Client: The target is phosphoribosylformylglycinamidine synthase subunit PurS from a Dadabacteria bacterium, possibly one domain of it.
Target sequence: MKQFSVKIEVKLKPVVLDPQGKAVLNALSGLGFSGVSDARVGKIVELTMEGASADEVGRKADEMCRKLLSNPVIEDSSVEITEK
Starting antibody Fv, heavy chain (H:) then light chain (L:), each numbered sequentially: VH: QVQLQQSDAELVKPGASVKISCKASGYTFTDNYMHWVKQKPEQGLEWIGYIEPENGDTKYNEKFKGKATLTADKSSSTAYMQLNSLTSEDSAVYFCKMNDDGYWGQGTTLTVSS VL: DIVMTQSQKFMSTSLGNRVSVTCKASQNIRKILAWFQQKPGQSPKTLIYSASTRFSGVPDRFTGSGSGTDFTLTINNVQSEDLAEYFCQQLLSEPQTFGGGTKLEIK

A model of the two together, with the target as the first chain:
């Protein structure tokens, strides 16, 4: 089996309200940073995976996103795979 | 050198069964999946399914459940596909393929005729 | 099932030219796509996996690009041995479906 580094980015869909982004925006304004019109917060999940091929690992990573790592109703996920 | 050597062409009558073999060499058989693909003479490629030789786990395209049965023999590094209840619609070239996106076998032509 | 569409069934070009074969997925498949080459009378051979990674032994004049739903196989400096049919296959969702193929002819 080969070893792969998998980087998964999870972000709220653009139309979904982001309370954490709003809190960050407000805090930045309170610290004196002007010119920031919006802020959005996401998550990064980094995995080390074993598999036969990059495409198999990608299929498994997609399943992880659908079942656990993201909520597909309100979030988008991206998957980047690199063979070690 | 990776090689997938498939069994010879088959000519069979409707209603029969056949078992096509795919002997693997040049890589670790049990670390990789074996996929099977059907190609009709007029250029349709269809994914049949795969087997994980290490544990015998399989996945099938729903269209081929009940038609195809995938097995593997770890001791001989050979994957098998059995096709049952053959009709003229099963006449095609069948390929084994290492993993989703790896090396391909040379193909086995199956002809089902009265 | 995910439908893979190769809108051009036939393409014709001359030696040395650049040609692009396209493949469109009916839904997002990330980059989980492969390209295969099938020369007349032969089995398919893997050219590209993960949308853009060349398989072992494939010349660098073959490049893959795209993500999501729109994918392209580009052949630079077309050679006579590139006479073949080219297929894409999505590998994300079972059943793992193929495009209908694009036959490349060399004048």
């Amino acid at each position: 089996m080969k070893q792969f580094s998998v980087k998964i980015e999870v972000k709220l869909k653009p139309v979904v309200l982001d309370p954490q982004g709003k809190a960050v925006l407000n805090a930045l304004s309170g610290l004196g940073f002007s010119g920031v019109s919006d802020a959005r917060v996401g998550k990064i999940v980094e995995l080390t995976m074993e598999g036969a091929s990059a495409d198999e690992v990608g299929r498994k990573a997609d399943e992880m996103c659908r079942k656990l790592l993201s909520n597909p109703v309100i979030e988008d996920s991206s998957v980047e795979i690199t063979e070690k | 050198q990776v090689q997938l050597q498939q069994s010879d062409a088959e000519l069979v009558k409707p209603g029969a069964s056949v078992k096509i073999s795919c002997k693997a060499s040049g890589y670790t058989f049990t670390d990789n999946y074996m996929h099977w693909v059907k190609q009709k003479p007029e250029q349709g490629l269809e994914w049949i399914g795969y087997i994980e030789p290490e544990n015998g786990d399989t996945k099938y395209n729903e269209k081929f459940k009940g038609k195809a049965t995938l097995t593997a023999d770890k001791s001989s590094s050979t994957a098998y596909m059995q096709l049952n209840s053959l009709t003229s619609e099963d006449s095609a070239v069948y390929f084994c393929k290492m993993n989703d996106d790896g090396y391909w076998g040379q193909g086995t032509t199956l002809t089902v005729s009265s | 099932d995910i439908v893979m569409t190769q809108s051009q069934k036939f393409m014709s070009t001359s030696l040395g030219n650049r040609v692009s074969v396209t493949c469109k997925a009916s839904q997002n498949i990330r980059k989980i796509l492969a390209w295969f080459q099938q020369k007349p009378g032969q089995s398919p051979k893997t050219l590209i996996y993960s949308a853009s990674t060349r398989f072992s032994g494939v010349p660098d004049r073959f490049t893959g690009s795209g993500s999501g739903t729109d994918f392209t196989l580009t052949i630079n400096n077309v050679q006579s041995e590139d006479l073949a049919e080219y297929f894409c296959q999505q590998l994300l969702s079972e059943p793992q479906t193929f495009g209908g193929g694009t036959k490349l002819e060399i004048k």
Every structure and outcome discussed here is computed; no measured affinity backs any of them. Round 1 is L:Leu91 to Asp, in CDR-L3, an acidic side chain in place of an aliphatic one. How does it fare?

Consultant: This mutation is predicted to weaken binding by a large margin, so the starting design remains the incumbent. L:Leu91 packs against the target's Asp55, and its backbone hydrogen-bonds to the target's Arg59. The model can't place the Asp variant reliably, so its new contacts are unknown. A likely reason is charge: the mutation sets a second acid beside Asp55, where the two should repel.

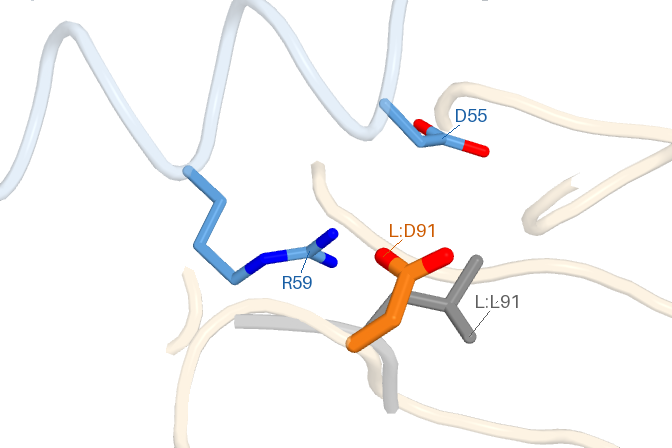
Close-up of L:Leu91 to Asp, with the variant laid onto the earlier design's pose, showing the old side chain in gray, the new one in orange and the target's Asp55 and Arg59 in blue. Each close-up shows one of several predicted models, with close polar atoms joined by dashes; the description keeps to bonds found in a majority of the models.

Client: Round 2 moves one residue along CDR-L3: L:Leu92 to Tyr, a larger, aromatic side chain with a hydroxyl.

Consultant: The Tyr variant is a poorer predicted binder, and the incumbent stays. L:Leu92 packs on the target's Asp62, a modest contact made by a compact aliphatic side chain. No trustworthy placement comes back for the variant, so what Tyr touches can't be said. Its bulk may be more than this spot accommodates.

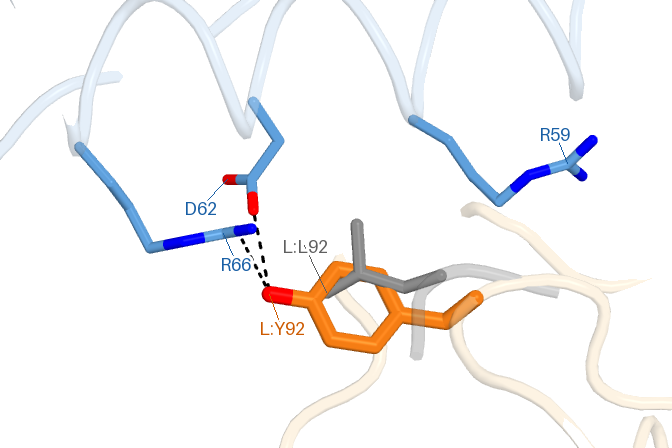
Close-up of L:Leu92 to Tyr, with the target's Arg59, Asp62 and Arg66.

Client: Round 3 is in CDR-L1: L:Arg30 to Ile, which trades a long, positively charged side chain for a hydrophobic one.

Consultant: It is computed to be strongly unfavorable, and L:Arg30 is kept. That Arg does several jobs at once. It forms a salt bridge with the target's Asp62, its side chain hydrogen-bonds to both the backbone and the side chain of the target's Ser77, and it packs on Asp62 and Val79. The predicted pose for Ile is too uncertain to read, but Ile can form neither a salt bridge nor a side-chain hydrogen bond, which probably accounts for much of the loss.

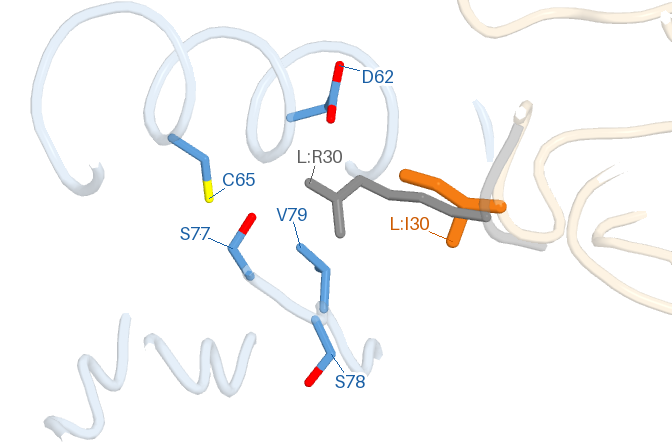
Close-up of L:Arg30 to Ile, with the target's Asp62, Cys65, Ser77, Ser78 and Val79.

Client: Round 4 turns to the heavy chain, with H:Asp31 to Ser in CDR-H1. Both side chains are polar, but Ser is shorter and uncharged.

Consultant: This one is predicted to diminish binding severely; the incumbent is unchanged. The side chain of H:Asp31 hydrogen-bonds to the backbone of the target's Met1. Ser could in principle hydrogen-bond too, yet its interface isn't modelled with confidence. Perhaps its shorter side chain fails to reach Met1 as Asp does, though the lost charge could matter as well.

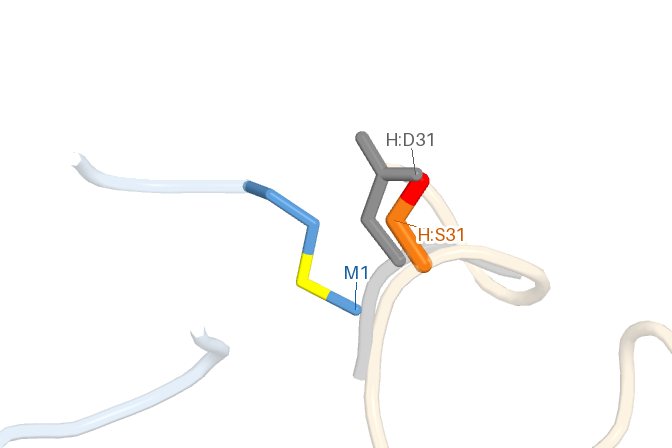
Close-up of H:Asp31 to Ser, with the variant laid onto the earlier design's pose and the target's Met1 drawn.

Client: Round 5 is H:Thr58 to Ala, in CDR-H2, which removes a hydroxyl and a methyl group.

Consultant: Predicted binding is essentially unchanged, so the mutation isn't carried forward. H:Thr58 has no lasting contact with the target, and neither does Ala. With nothing at the interface to gain or lose, a neutral result is what one would expect.

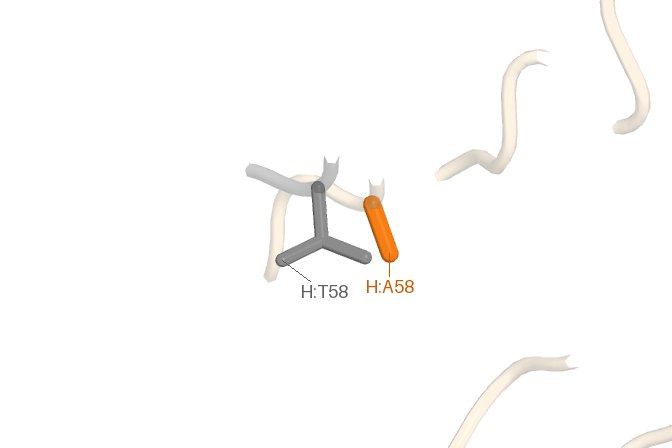
Close-up of H:Thr58 to Ala, where no target residue is close enough to be drawn.

Client: Round 6 returns to CDR-L1 with L:Arg30 to Tyr. Tyr is large and can hydrogen-bond, unlike the Ile of round 3.

Consultant: Tyr is predicted to bind much more weakly than the incumbent, which still carries L:Arg30. The contacts at stake are the same: the salt bridge with the target's Asp62, the hydrogen bonds to Ser77, and the packing on Asp62 and Val79. The variant has no dependable pose. Since a polar aromatic does as badly as an aliphatic, the likely common factor is the missing positive charge opposite Asp62.

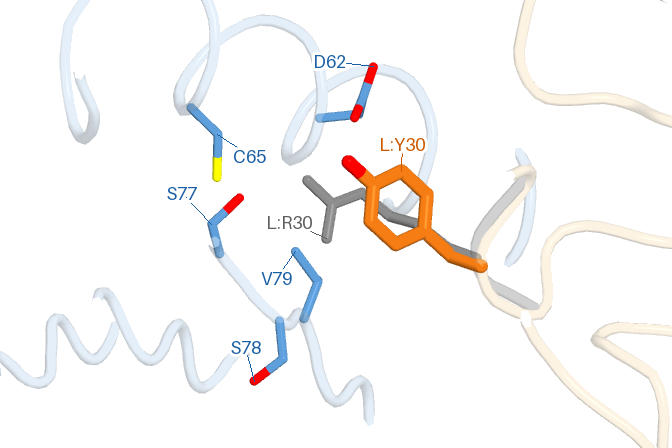
Close-up of L:Arg30 to Tyr, with the variant laid onto the earlier design's pose and the target's Asp62, Cys65, Ser77, Ser78 and Val79 drawn.

Client: Round 7 reverses a charge in CDR-H3: H:Asp100 to Lys.

Consultant: It is computed to be highly unfavorable, and the incumbent holds. H:Asp100 forms a salt bridge with the target's Arg59, and its side chain hydrogen-bonds to the backbone of the target's Glu56. Where Lys would settle is unclear from the model. The plainest inference is that a positive charge facing Arg59 replaces attraction with repulsion.

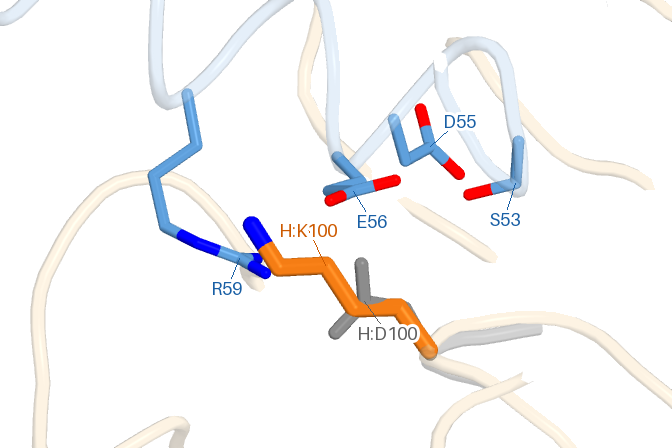
Close-up of H:Asp100 to Lys, with the variant laid onto the earlier design's pose and the target's Ser53, Asp55, Glu56 and Arg59 drawn.

Client: Round 8 is L:Leu91 to Phe. This keeps the residue hydrophobic but makes it bigger and aromatic.

Consultant: Phe is a far poorer predicted binder, so L:Leu91 stays. The incumbent's Leu packs on the target's Asp55 while its backbone hydrogen-bonds to Arg59. Phe leaves the model without a clear answer on how the chains meet. Hydrophobicity alone evidently isn't enough here; the extra size may crowd a close-fitting position.

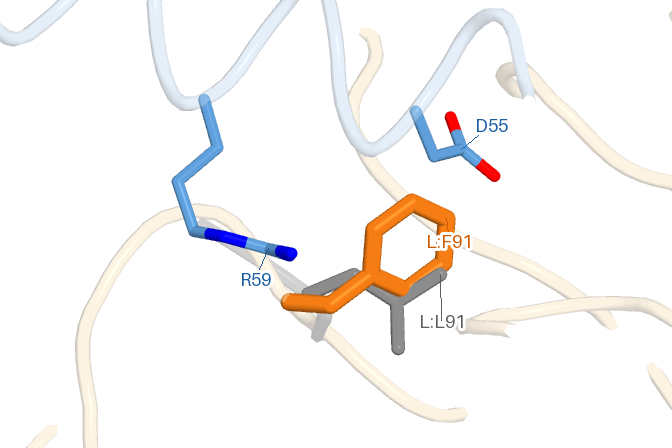
Close-up of L:Leu91 to Phe, with the variant laid onto the earlier design's pose and the target's Asp55 and Arg59 drawn.

Client: Round 9 is L:Leu92 to Lys. The neighboring target residue is Asp62, so this brings in an opposite charge.

Consultant: Despite that, the mutation is predicted to weaken binding greatly, and the incumbent remains. L:Leu92 packs on Asp62, and no pose for Lys is firm enough to show whether a salt bridge forms. Possibly the position favors a compact nonpolar side chain over a long charged one, even with an acid close by.

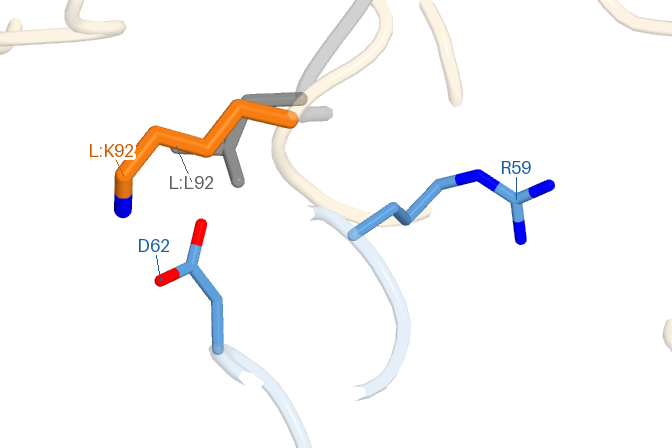
Close-up of L:Leu92 to Lys, with the target's Arg59 and Asp62.

Client: Round 10 is L:Tyr49 to Val, a framework position just before CDR-L2. A large aromatic gives way to a small aliphatic.

Consultant: Val is predicted to bind more tightly, and the design carrying L:Val49 becomes the incumbent. The contacts don't explain why. L:Tyr49 packs on the target's Ala54, whereas L:Val49 makes only a slight contact with Asp55. On paper that is a loss, so the gain must come from something the contact list doesn't capture.

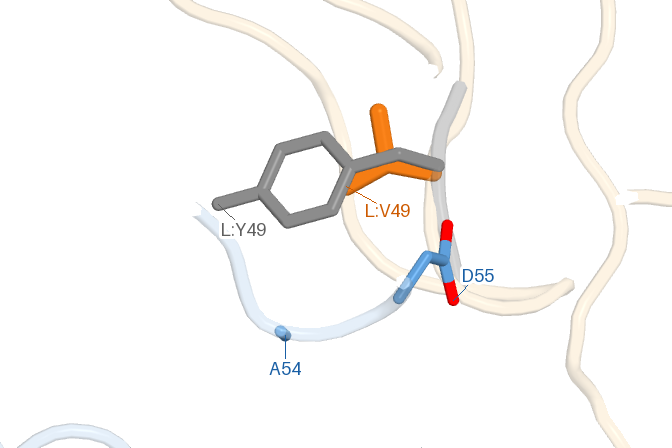
Close-up of L:Tyr49 to Val, with the target's Ala54 and Asp55.

Client: Round 11, on top of L:Val49, is L:Leu92 to Ile. The two side chains are isomers, differing only in where they branch.

Consultant: The mutation is predicted to strengthen binding, so the incumbent now carries both L:Val49 and L:Ile92. Ile packs on the target's Asp62 just as Leu does. The listed contacts are the same before and after, so they can't account for the gain; a slightly better fit of shape is a possibility, no more.

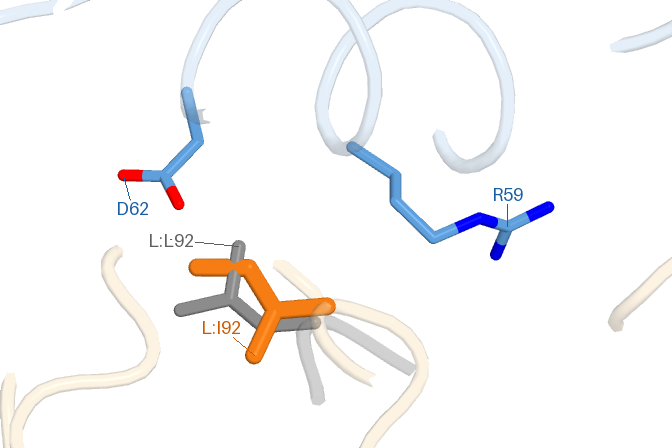
Close-up of L:Leu92 to Ile, with the target's Arg59 and Asp62.

Client: Round 12 is L:Leu91 to Arg, which puts a positive charge near the target's Asp55.

Consultant: Arg is computed to be sharply unfavorable, and the incumbent keeps L:Leu91. Here the new contacts can be read. Arg packs on Asp55, adds a salt bridge with it, and keeps the backbone hydrogen bond to Arg59. Elsewhere, though, H:Asp101 loses its packing on Asp55, and L:Ser50 loses its backbone hydrogen bond to that same residue. The long side chain probably gains its salt bridge at its neighbors' expense.

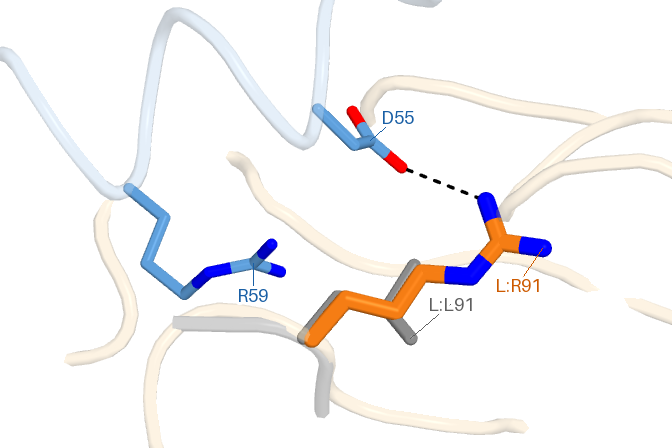
Close-up of L:Leu91 to Arg, with the target's Asp55 and Arg59.

Client: Round 13 is L:Ile92 to Asp, an acid at the position that has just changed.

Consultant: Predicted binding falls steeply, and L:Ile92 is retained. The incumbent's Ile packs on the target's Asp62. The Asp variant yields no settled interface, but two acids placed close together should repel, which fits the result.

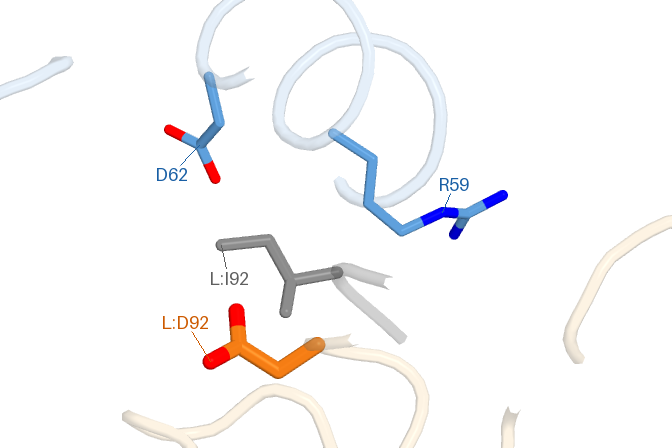
Close-up of L:Ile92 to Asp, with the target's Arg59 and Asp62.

Client: Round 14 is L:Ile92 to Gly, which takes the side chain away altogether.

Consultant: Gly is also predicted to diminish binding by a wide margin, leaving the incumbent in place. With no side chain, Gly can't reproduce Ile's packing on Asp62. The variant's pose is unreliable, so any wider effect is hidden, but the loss suggests that this small contact matters.

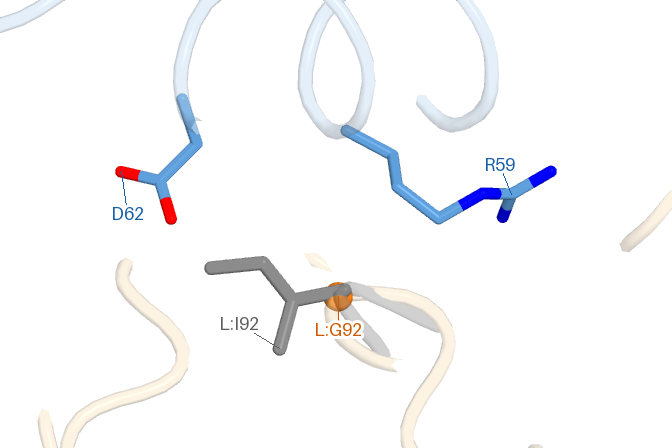
Close-up of L:Ile92 to Gly, with the target's Arg59 and Asp62.

Client: Round 15 is L:Ser93 to Val, next door in CDR-L3, a hydrophobic side chain for a small polar one.

Consultant: It makes no real difference to predicted binding, and L:Ser93 stays. Ser only grazes the target's Arg59; Val grazes Arg59 and Arg66. Both are marginal contacts, so a flat result is unsurprising.

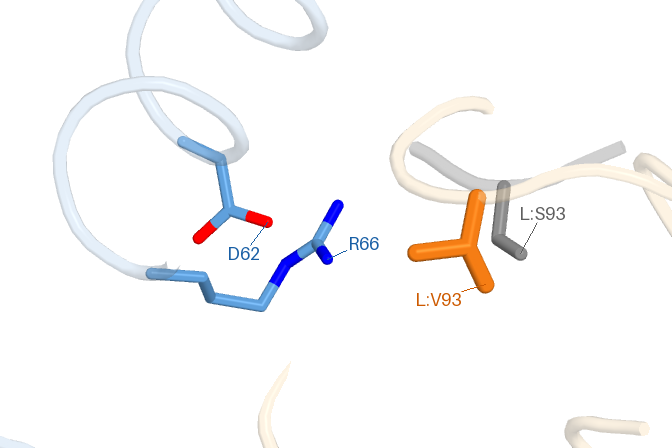
Close-up of L:Ser93 to Val, with the target's Asp62 and Arg66.

Client: Round 16 is L:Arg30 to Lys. Unlike Ile and Tyr, Lys keeps the positive charge.

Consultant: Lys is still a poorer predicted binder, though its loss is less severe than theirs, and the incumbent keeps L:Arg30. Lys preserves the salt bridge with the target's Asp62 and the hydrogen bond to the side chain of Ser77, and it packs on Ser77 and Val79. Missing are the hydrogen bond to Ser77's backbone and the packing on Asp62. Arg has more hydrogen-bonding groups than Lys, which likely explains the difference.

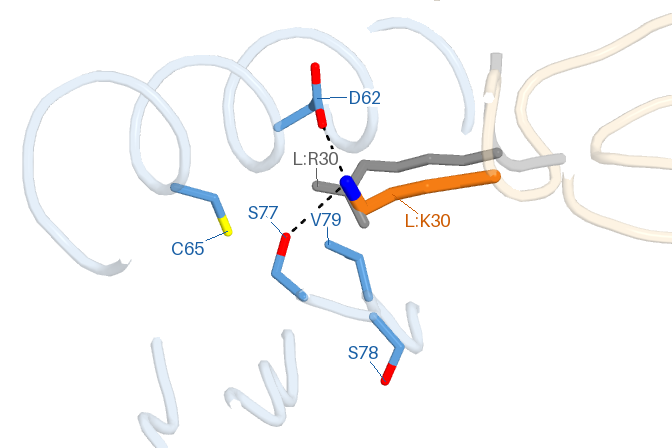
Close-up of L:Arg30 to Lys, with the target's Asp62, Cys65, Ser77, Ser78 and Val79.

Client: Round 17 is H:Asp101 to Lys in CDR-H3. The incumbent's Asp sits close to the target's Asp55, so the mutation swaps like charges for opposite ones.

Consultant: It is nevertheless predicted to weaken binding drastically, and the incumbent stands. H:Asp101 packs on Asp55 despite the matching charge. In the Lys variant the antibody adopts a different pose, and H:Lys101 has no steady contact with the target. The expected attraction to Asp55 never appears, and the contacts don't show why the pose shifts.

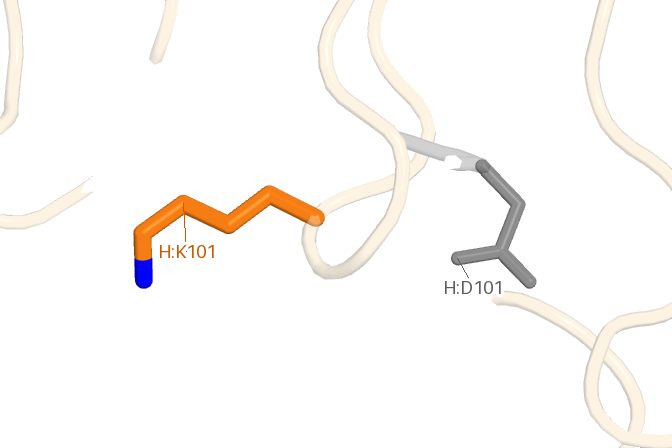
Close-up of H:Asp101 to Lys, with the old binder laid onto the new pose and no target residue close enough to be drawn.

Client: Which design stands at the end, and how does it compare with the start?

Consultant: The best design is the incumbent from round 11, which differs from the start by L:Tyr49 to Val and L:Leu92 to Ile. Together they are predicted to boost binding greatly, and the interface is modelled with confidence.
Final design: VH: QVQLQQSDAELVKPGASVKISCKASGYTFTDNYMHWVKQKPEQGLEWIGYIEPENGDTKYNEKFKGKATLTADKSSSTAYMQLNSLTSEDSAVYFCKMNDDGYWGQGTTLTVSS VL: DIVMTQSQKFMSTSLGNRVSVTCKASQNIRKILAWFQQKPGQSPKTLIVSASTRFSGVPDRFTGSGSGTDFTLTINNVQSEDLAEYFCQQLISEPQTFGGGTKLEIK

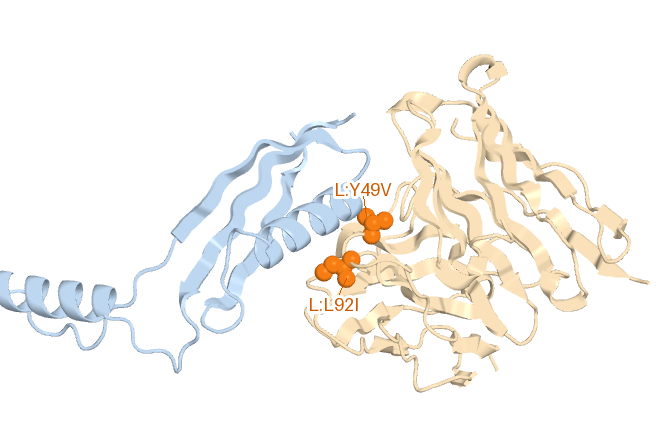
The whole final complex, with the target in pale blue, the binder in pale orange and the side chains that differ from the start as orange spheres.

Client: So what does this target want from a binder?

Consultant: The predictions favor matching charges one by one. L:30 wants Arg, which answers the target's Asp62 and Ser77; Lys is a partial substitute, while Ile and Tyr fare much worse. H:100 favors an acid facing Arg59, and H:31 favors Asp over Ser beside Met1.

In CDR-L3, the predictions favor Leu at L:91, since an acid, a larger aromatic and a long cation all do badly there. L:92 favors a compact aliphatic, Ile ahead of Leu, over Tyr, Lys, Asp or Gly. At L:49, Val is preferred to Tyr for reasons the contacts leave open.

The main thing to avoid is adding charge simply because an opposite charge is near: Lys at L:92, Arg at L:91 and Lys at H:101 all look plausible and are all predicted to be much worse. H:58 and L:93 tolerate the one change tried at each, so they offer little leverage. H:Tyr33, L:Ile32 and L:Ser50 also touch the target in the model, but no mutation tests them, so their importance remains open.